Student: The target is acyl carrier protein from Pseudomonadota.

Target sequence: MTNEEQSRTDIRRFVLEDLLLNDAASMPKDDESFLDTGTIDSTGVLEIVMFLEQSYKFKVLDRELVPENLDSIDRLVDFVKRKTHAA

Starting minibinder: SVSSFKERFSELFERIVEGEDGDDDEAVEGIRRFGILLKMQIDTSDLSPEDLEELERMIEAMEEYIEEKERQ

The two are predicted to dock like this:
Amino acid sequence: MTNEEQSRTDIRRFVLEDLLLNDAASMPKDDESFLDTGTIDSTGVLEIVMFLEQSYKFKVLDRELVPENLDSIDRLVDFVKRKTHAA
Amino acid sequence: SVSSFKERFSELFERIVEGEDGDDDEAVEGIRRFGILLKMQIDTSDLSPEDLEELERMIEAMEEYIEEKERQ
């Protein structure tokens, strides 16, 4: 499994299990906005940021707290790829 | 729902401000990050007037916390 496939699996699992409490009917598609659809709110996004920092050992800077990095599973996977590749 | 969000906001806010050993610098950093994400939610979401007003009150509470800590 590629690093990208692994991070996608990890992020989907966290969202489903920890934020949605295993309510699969609420699980967004990978390209769906968390905030626009309302499936996940800003408290959930903060929890995701903390999960990423712990799991991938990088810091998320204040300027990186933007929808382009955080507002869908696809964006989170790409963000992790950029943060871990730049090292 | 709004009710669930309010409960999660309150719990997370308290976790951050009452954090380990009362480290004010970590608490302020956590609250600042939370405020950035609340503003991001306002900018990204189609919110009802009630939800928008509630988020604005939450932002005000967070800004007051930061101001209080910066005076100490």

Tutor: Every structure and outcome here reflects a computed prediction of the interface, not a laboratory measurement.

Student: What does R32M do to the binder?

Tutor: It ranks far lower than the start. Binder R32, on helix 2, only grazes target D62, yet with methionine the binder cannot be placed confidently. Losing a positive charge near an acidic residue may matter, but so slight a contact does not explain the drop.

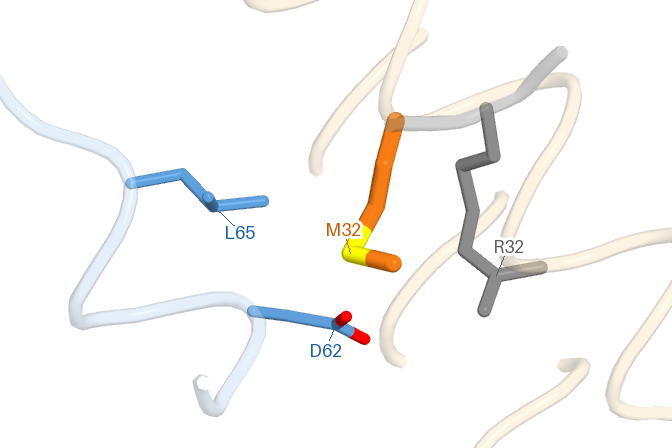
R32M near target D62 and L65, with the old side chain gray, the new one orange and target residues blue. Throughout, dashed lines are the polar contacts of just the one model drawn; the description keeps to bonds found in a majority of the models.

Student: How about L37Y?

Tutor: This mutant is predicted to bind far worse. Binder L37, on helix 2, nestles against the hydrophobic target residues V45, L46 and L65. Tyrosine leaves no reliable binding arrangement, perhaps because its larger ring and polar hydroxyl fit that patch poorly.

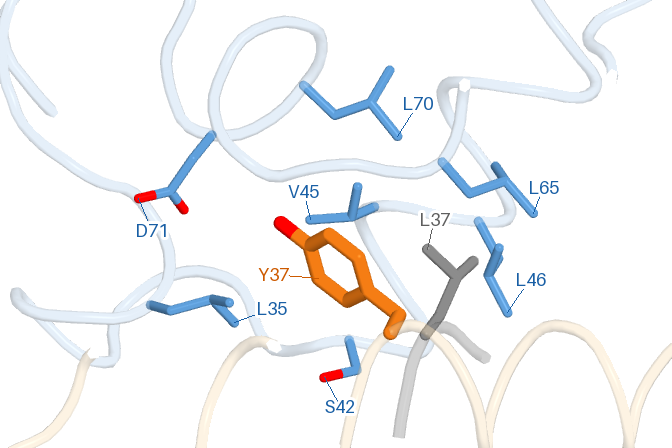
L37Y among target residues including V45, L46 and L65.

Student: And F5L together with Q41E?

Tutor: The pair is expected to reduce affinity sharply. Binder F5, on helix 1, rests on target D41 and T43. Binder Q41, on helix 2, touches target L35 and D41 and hydrogen-bonds to the backbone and side chain of target S42. The mutant's placement is uncertain. Glutamate could be repelled by target D41, but neither mutation is isolated.

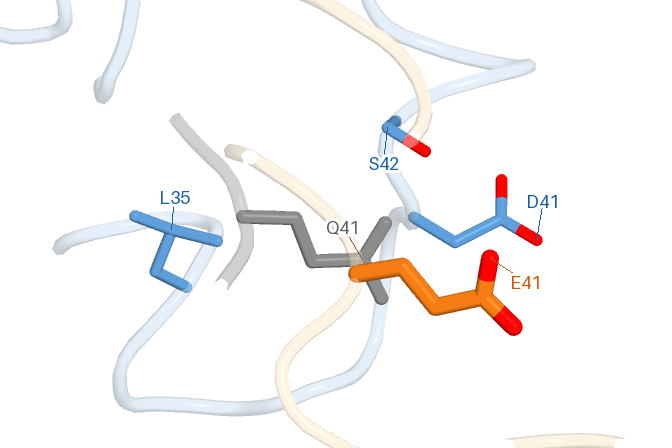
Q41E beside target L35, D41 and S42.

Student: What happens with F5M and F34I?

Tutor: They rank lower. Binder M5 still touches target D41, and I34 on helix 2 still touches target L46, but both lose the contact their phenylalanines make with target T43. A new hydrogen bond from binder R33 to the backbone of target V60 apparently does not compensate. Either mutation could be responsible.

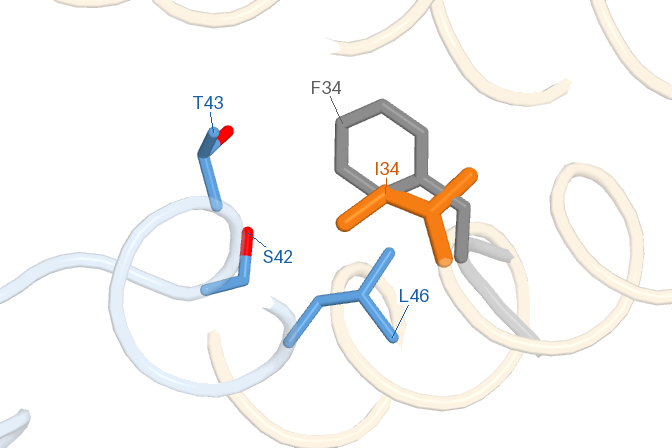
F34I with target S42, T43 and L46.

Student: What about F34Y alone?

Tutor: It is predicted to bind worse. The ring still lies against target T43 and L46 and adds a hydrogen bond to T43, but binder F5 loses its contact with that threonine. The hydroxyl may disturb the neighboring packing.

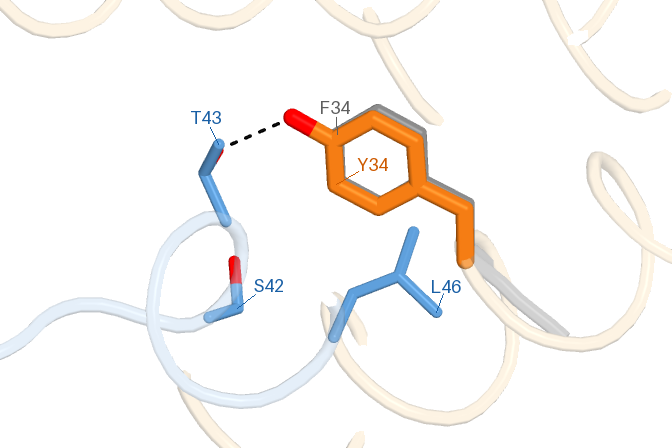
F34Y beside target S42, T43 and L46.

Student: How does R15L fare?

Tutor: It ranks lower. Binder R15, on helix 1, forms a salt bridge with target E47. The shorter, uncharged leucine makes no lasting target contact, so the missing charge pair is the likely cost.

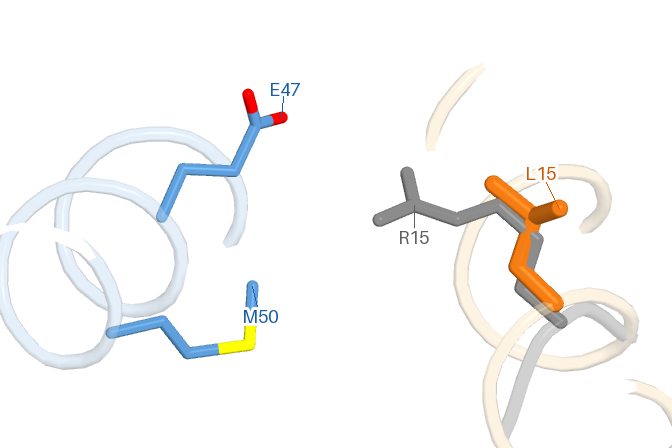
R15L near target E47 and M50.

Student: What does S45A do?

Tutor: This mutant is predicted to bind better and becomes the working design. Binder S45, in a loop, hydrogen-bonds to the backbone of target L35, whereas alanine only brushes that residue. The contacts do not explain the gain.

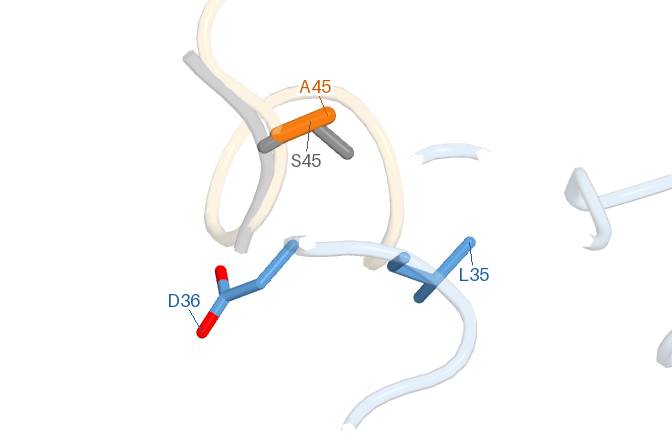
S45A next to target L35 and D36.

Student: What if L38Q is added to that?

Tutor: It ranks far below the working design. Either side chain at this helix 2 position scarcely reaches target S42. Binder R33 gains contacts with target L46 and the V60 backbone, while binder F5 loses target T43. A polar residue here may unsettle the binder's own packing.

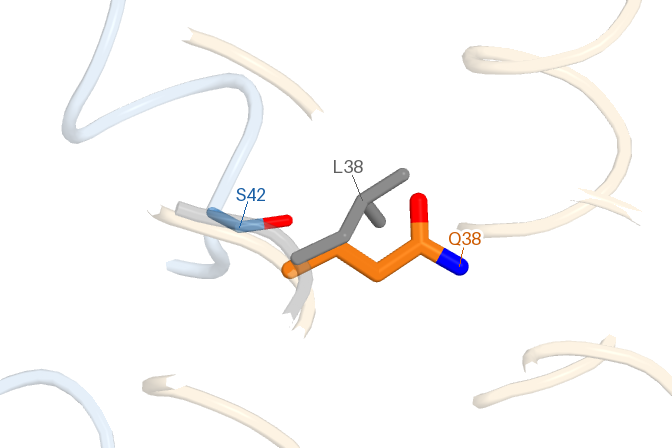
L38Q near target S42.

Student: And T44I?

Tutor: The ranking is essentially unchanged, so threonine stays. Binder T44, on helix 2, touches target L35, and isoleucine also reaches target D36 and P67. Touching more residues brings no evident benefit here.

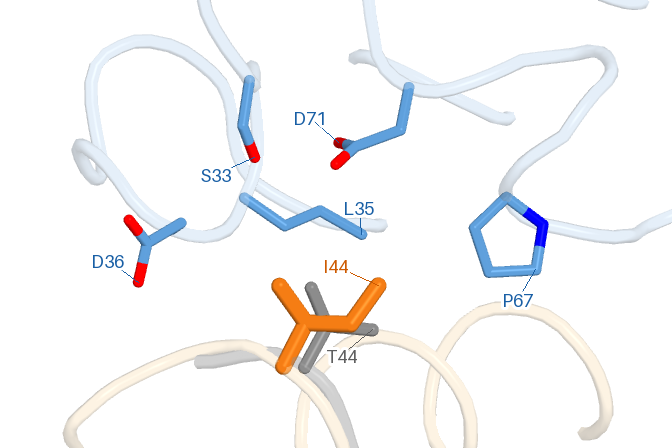
T44I with target residues including L35, D36 and P67.

Student: What comes of E29A with L37D?

Tutor: Together they are expected to reduce affinity greatly. Binder E29, on helix 2, makes a salt bridge with target K59, and binder L37 covers the hydrophobic patch. The mutant has no dependable bound position. Burying aspartate among nonpolar groups is probably costly, though removing the salt bridge may contribute.

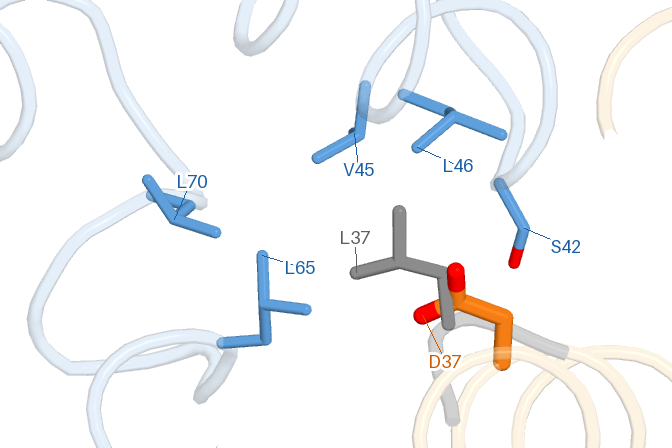
L37D facing target residues including V45, L46 and L65.

Student: How does L12N compare?

Tutor: It ranks far lower. Binder L12, on helix 1, lies against target T43 and L46, and asparagine keeps only T43. Binder R15 also loses its salt bridge with target E47, and binder F34 its contact with target T43. The leucine seems to support its neighbors as well as covering nonpolar surface.

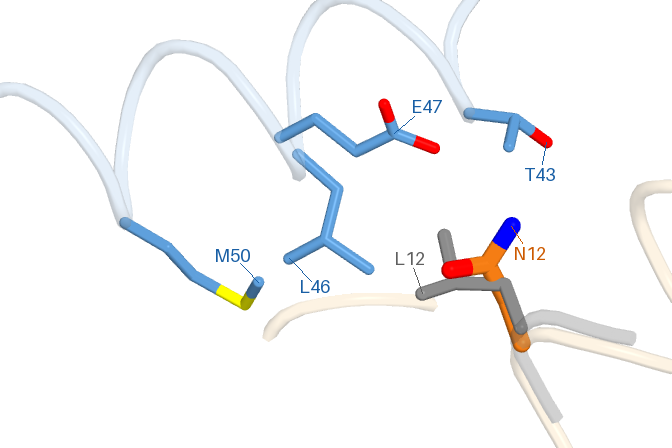
L12N with target T43, L46, E47 and M50.

Student: What about R8Y plus Q41N?

Tutor: The mutant is predicted to bind far worse. In the working design, R8 on helix 1 forms a salt bridge with target D41 and touches target T43, while binder Q41 hydrogen-bonds to target S42. No convincing complex emerges after the change. Tyrosine lacks the charge and asparagine has less reach, and either could matter.

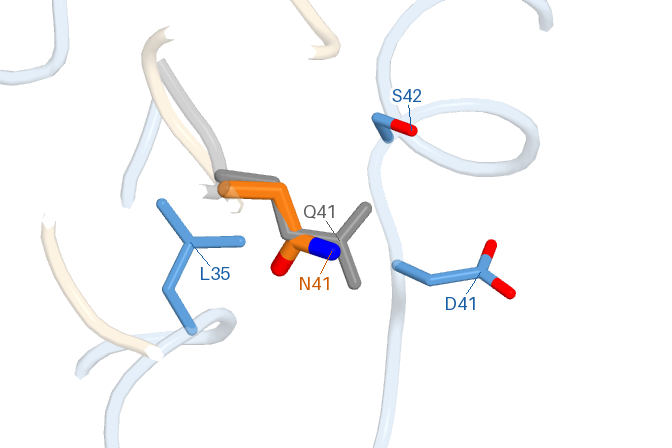
Q41N beside target L35, D41 and S42.

Student: And F5L with Q41E, now that S45A is present?

Tutor: Again the pair ranks far lower, though this time contacts can be read. Binder L5 keeps target D41 and T43, and binder E41 keeps both hydrogen bonds to target S42 but loses touch with target D41. Binder R33 and F34 gain contacts with target V60 and S42, respectively. Repulsion between the two acids would fit, but F5L may share the blame.

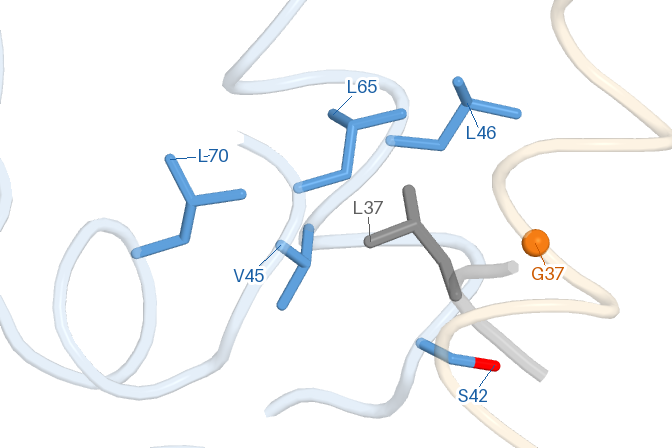
L37G among target residues including V45, L46 and L65.

Student: That covers the pair, but the mutant just before it is L37G. How does that one fare?

Tutor: L37G is expected to reduce affinity steeply, and the binder has no trustworthy placement. Glycine offers no side chain to cover target V45, L46 and L65, and it can weaken a helix. Taken with tyrosine and aspartate, this suggests the site wants leucine's size and nonpolar character. Neither L37G nor the F5L and Q41E pair that follows it is carried forward.

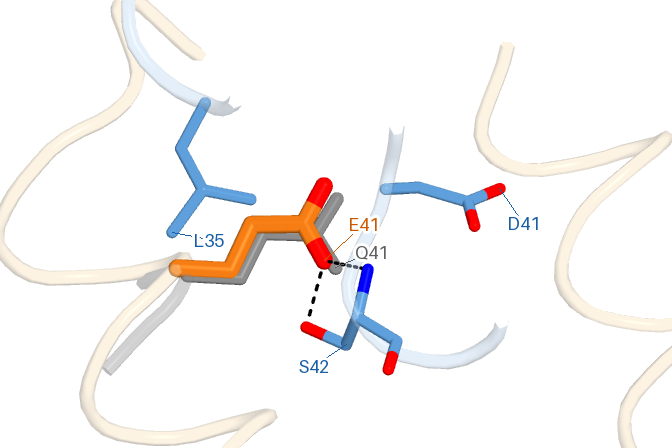
Q41E with target L35, D41 and S42.

Student: What do R33K and E54A do?

Tutor: They are expected to enhance affinity, and both join S45A in the working design. Binder R33, on helix 2, pairs with target E53 but sits near the positive target K59. Lysine instead forms a salt bridge with target D62 and a hydrogen bond to the target's V60 backbone, while keeping the contact with target L65. Binder position 54, on helix 3, has no stable target contact before or after. Relief from like-charge repulsion is plausible, but the credit cannot be divided.

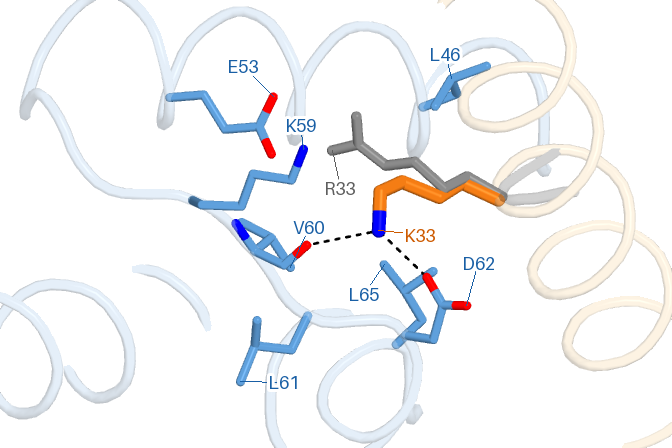
R33K among target residues including E53, K59, V60 and D62.

Student: How about M62L?

Tutor: It ranks higher and enters the working design. Neither residue at this helix 3 position engages the target consistently, but binder L12 gains a contact with target E47. Leucine may adjust how the binder's helices sit together, helping indirectly.

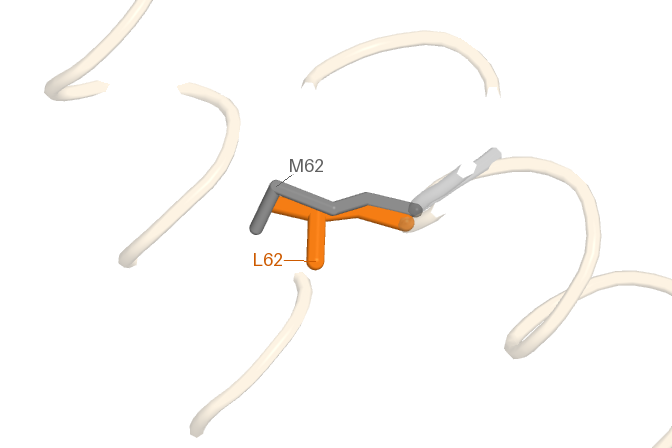
M62L, with no target residue close enough to be drawn.

Student: What does L38Q do in this background?

Tutor: It is predicted to bind far worse. Glutamine now hydrogen-bonds to target S42, which leucine only skims. However, binder F5 loses target D41 and T43, and binder R8 loses its salt bridge with target D41. Both L38Q mutants lose helix 1 contacts, suggesting that this leucine helps position that helix.

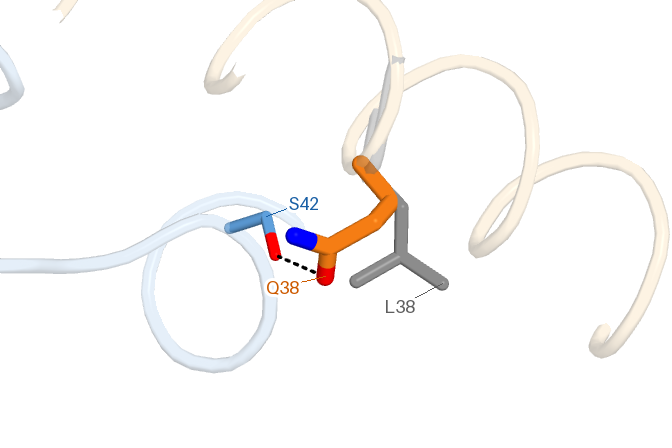
L38Q beside target S42.

Student: And D43E?

Tutor: Predicted affinity stays about level, and the mutation is not kept. Neither acid at this helix 2 position holds a target contact, so the extra length probably changes little.

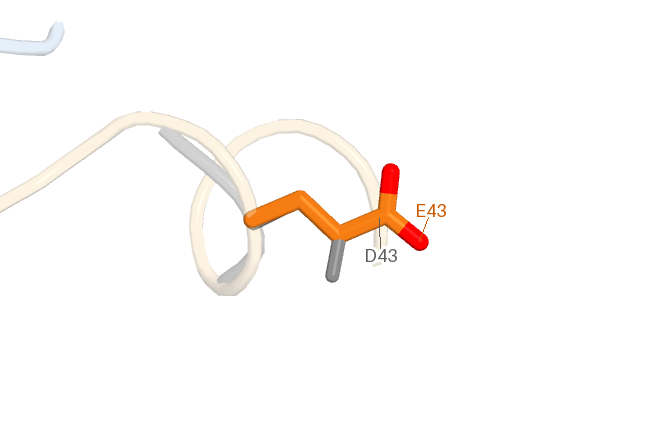
D43E, with no target residue near enough to be shown.

Student: What does T44I do on the current working design?

Tutor: It ranks about the same and is left out. Isoleucine again adds target D36 and P67 to threonine's contact with target L35, and binder M40 now reaches target L65. The wider contact still brings no clear predicted advantage.

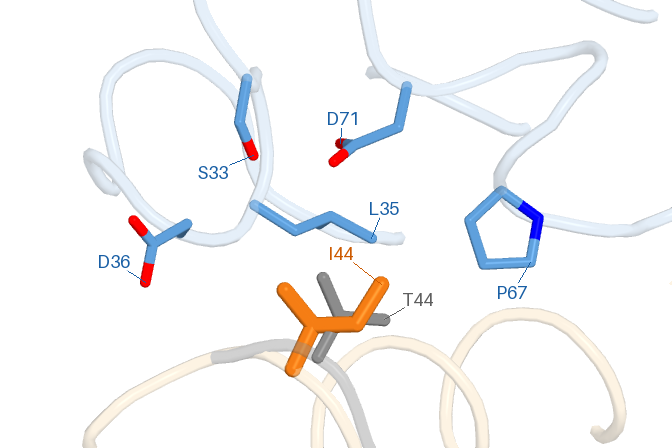
T44I near target residues including L35, D36 and P67.

Student: Which design comes out best overall?

Tutor: The one carrying R33K, S45A, E54A and M62L. It ranks far higher than the start, and its interface is predicted with confidence.

Final sequence: SVSSFKERFSELFERIVEGEDGDDDEAVEGIRKFGILLKMQIDTADLSPEDLEALERMIEALEEYIEEKERQ

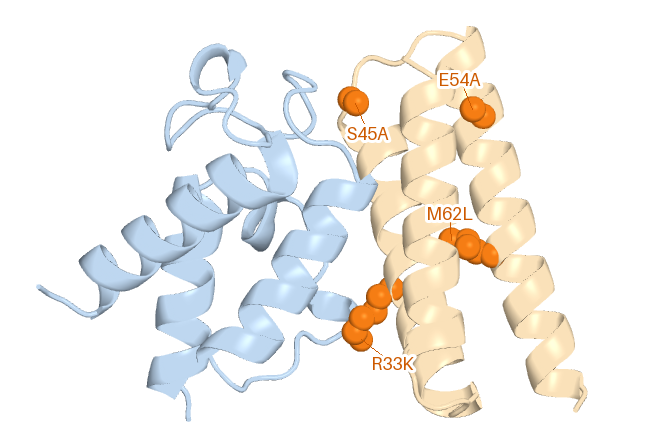
The final complex, with the target pale blue, the binder pale orange and side chains that differ from the start as orange spheres.

Student: So what does this target want from a binder?

Tutor: The predictions favor a nonpolar center. Binder L37 covers target V45, L46 and L65, while binder F5, L12 and F34 gather around target T43, with the latter two also on target L46. Binder I36 and M40 extend the surface toward target L65, V66 and P67, though no mutant tests them.

Around that center, they favor matched polar partners: a neutral glutamine at binder position 41 for target S42, positive binder residues R8, R15 and K33 for target D41, E47 and D62, and the acidic binder E29 for target K59. Of these, only R15 is tested alone. Where there is little direct contact, they prefer leucine at binder positions 38 and 62 and alanine at 45.

They disfavor tyrosine or glycine at binder position 37, and probably a charge there too. They also count against polar replacements for binder L12 and L38, a hydroxyl on binder F34, and loss of the binder's R15 salt bridge. An added hydrogen bond or contact is not enough to improve predicted binding, especially when existing packing is lost along the way.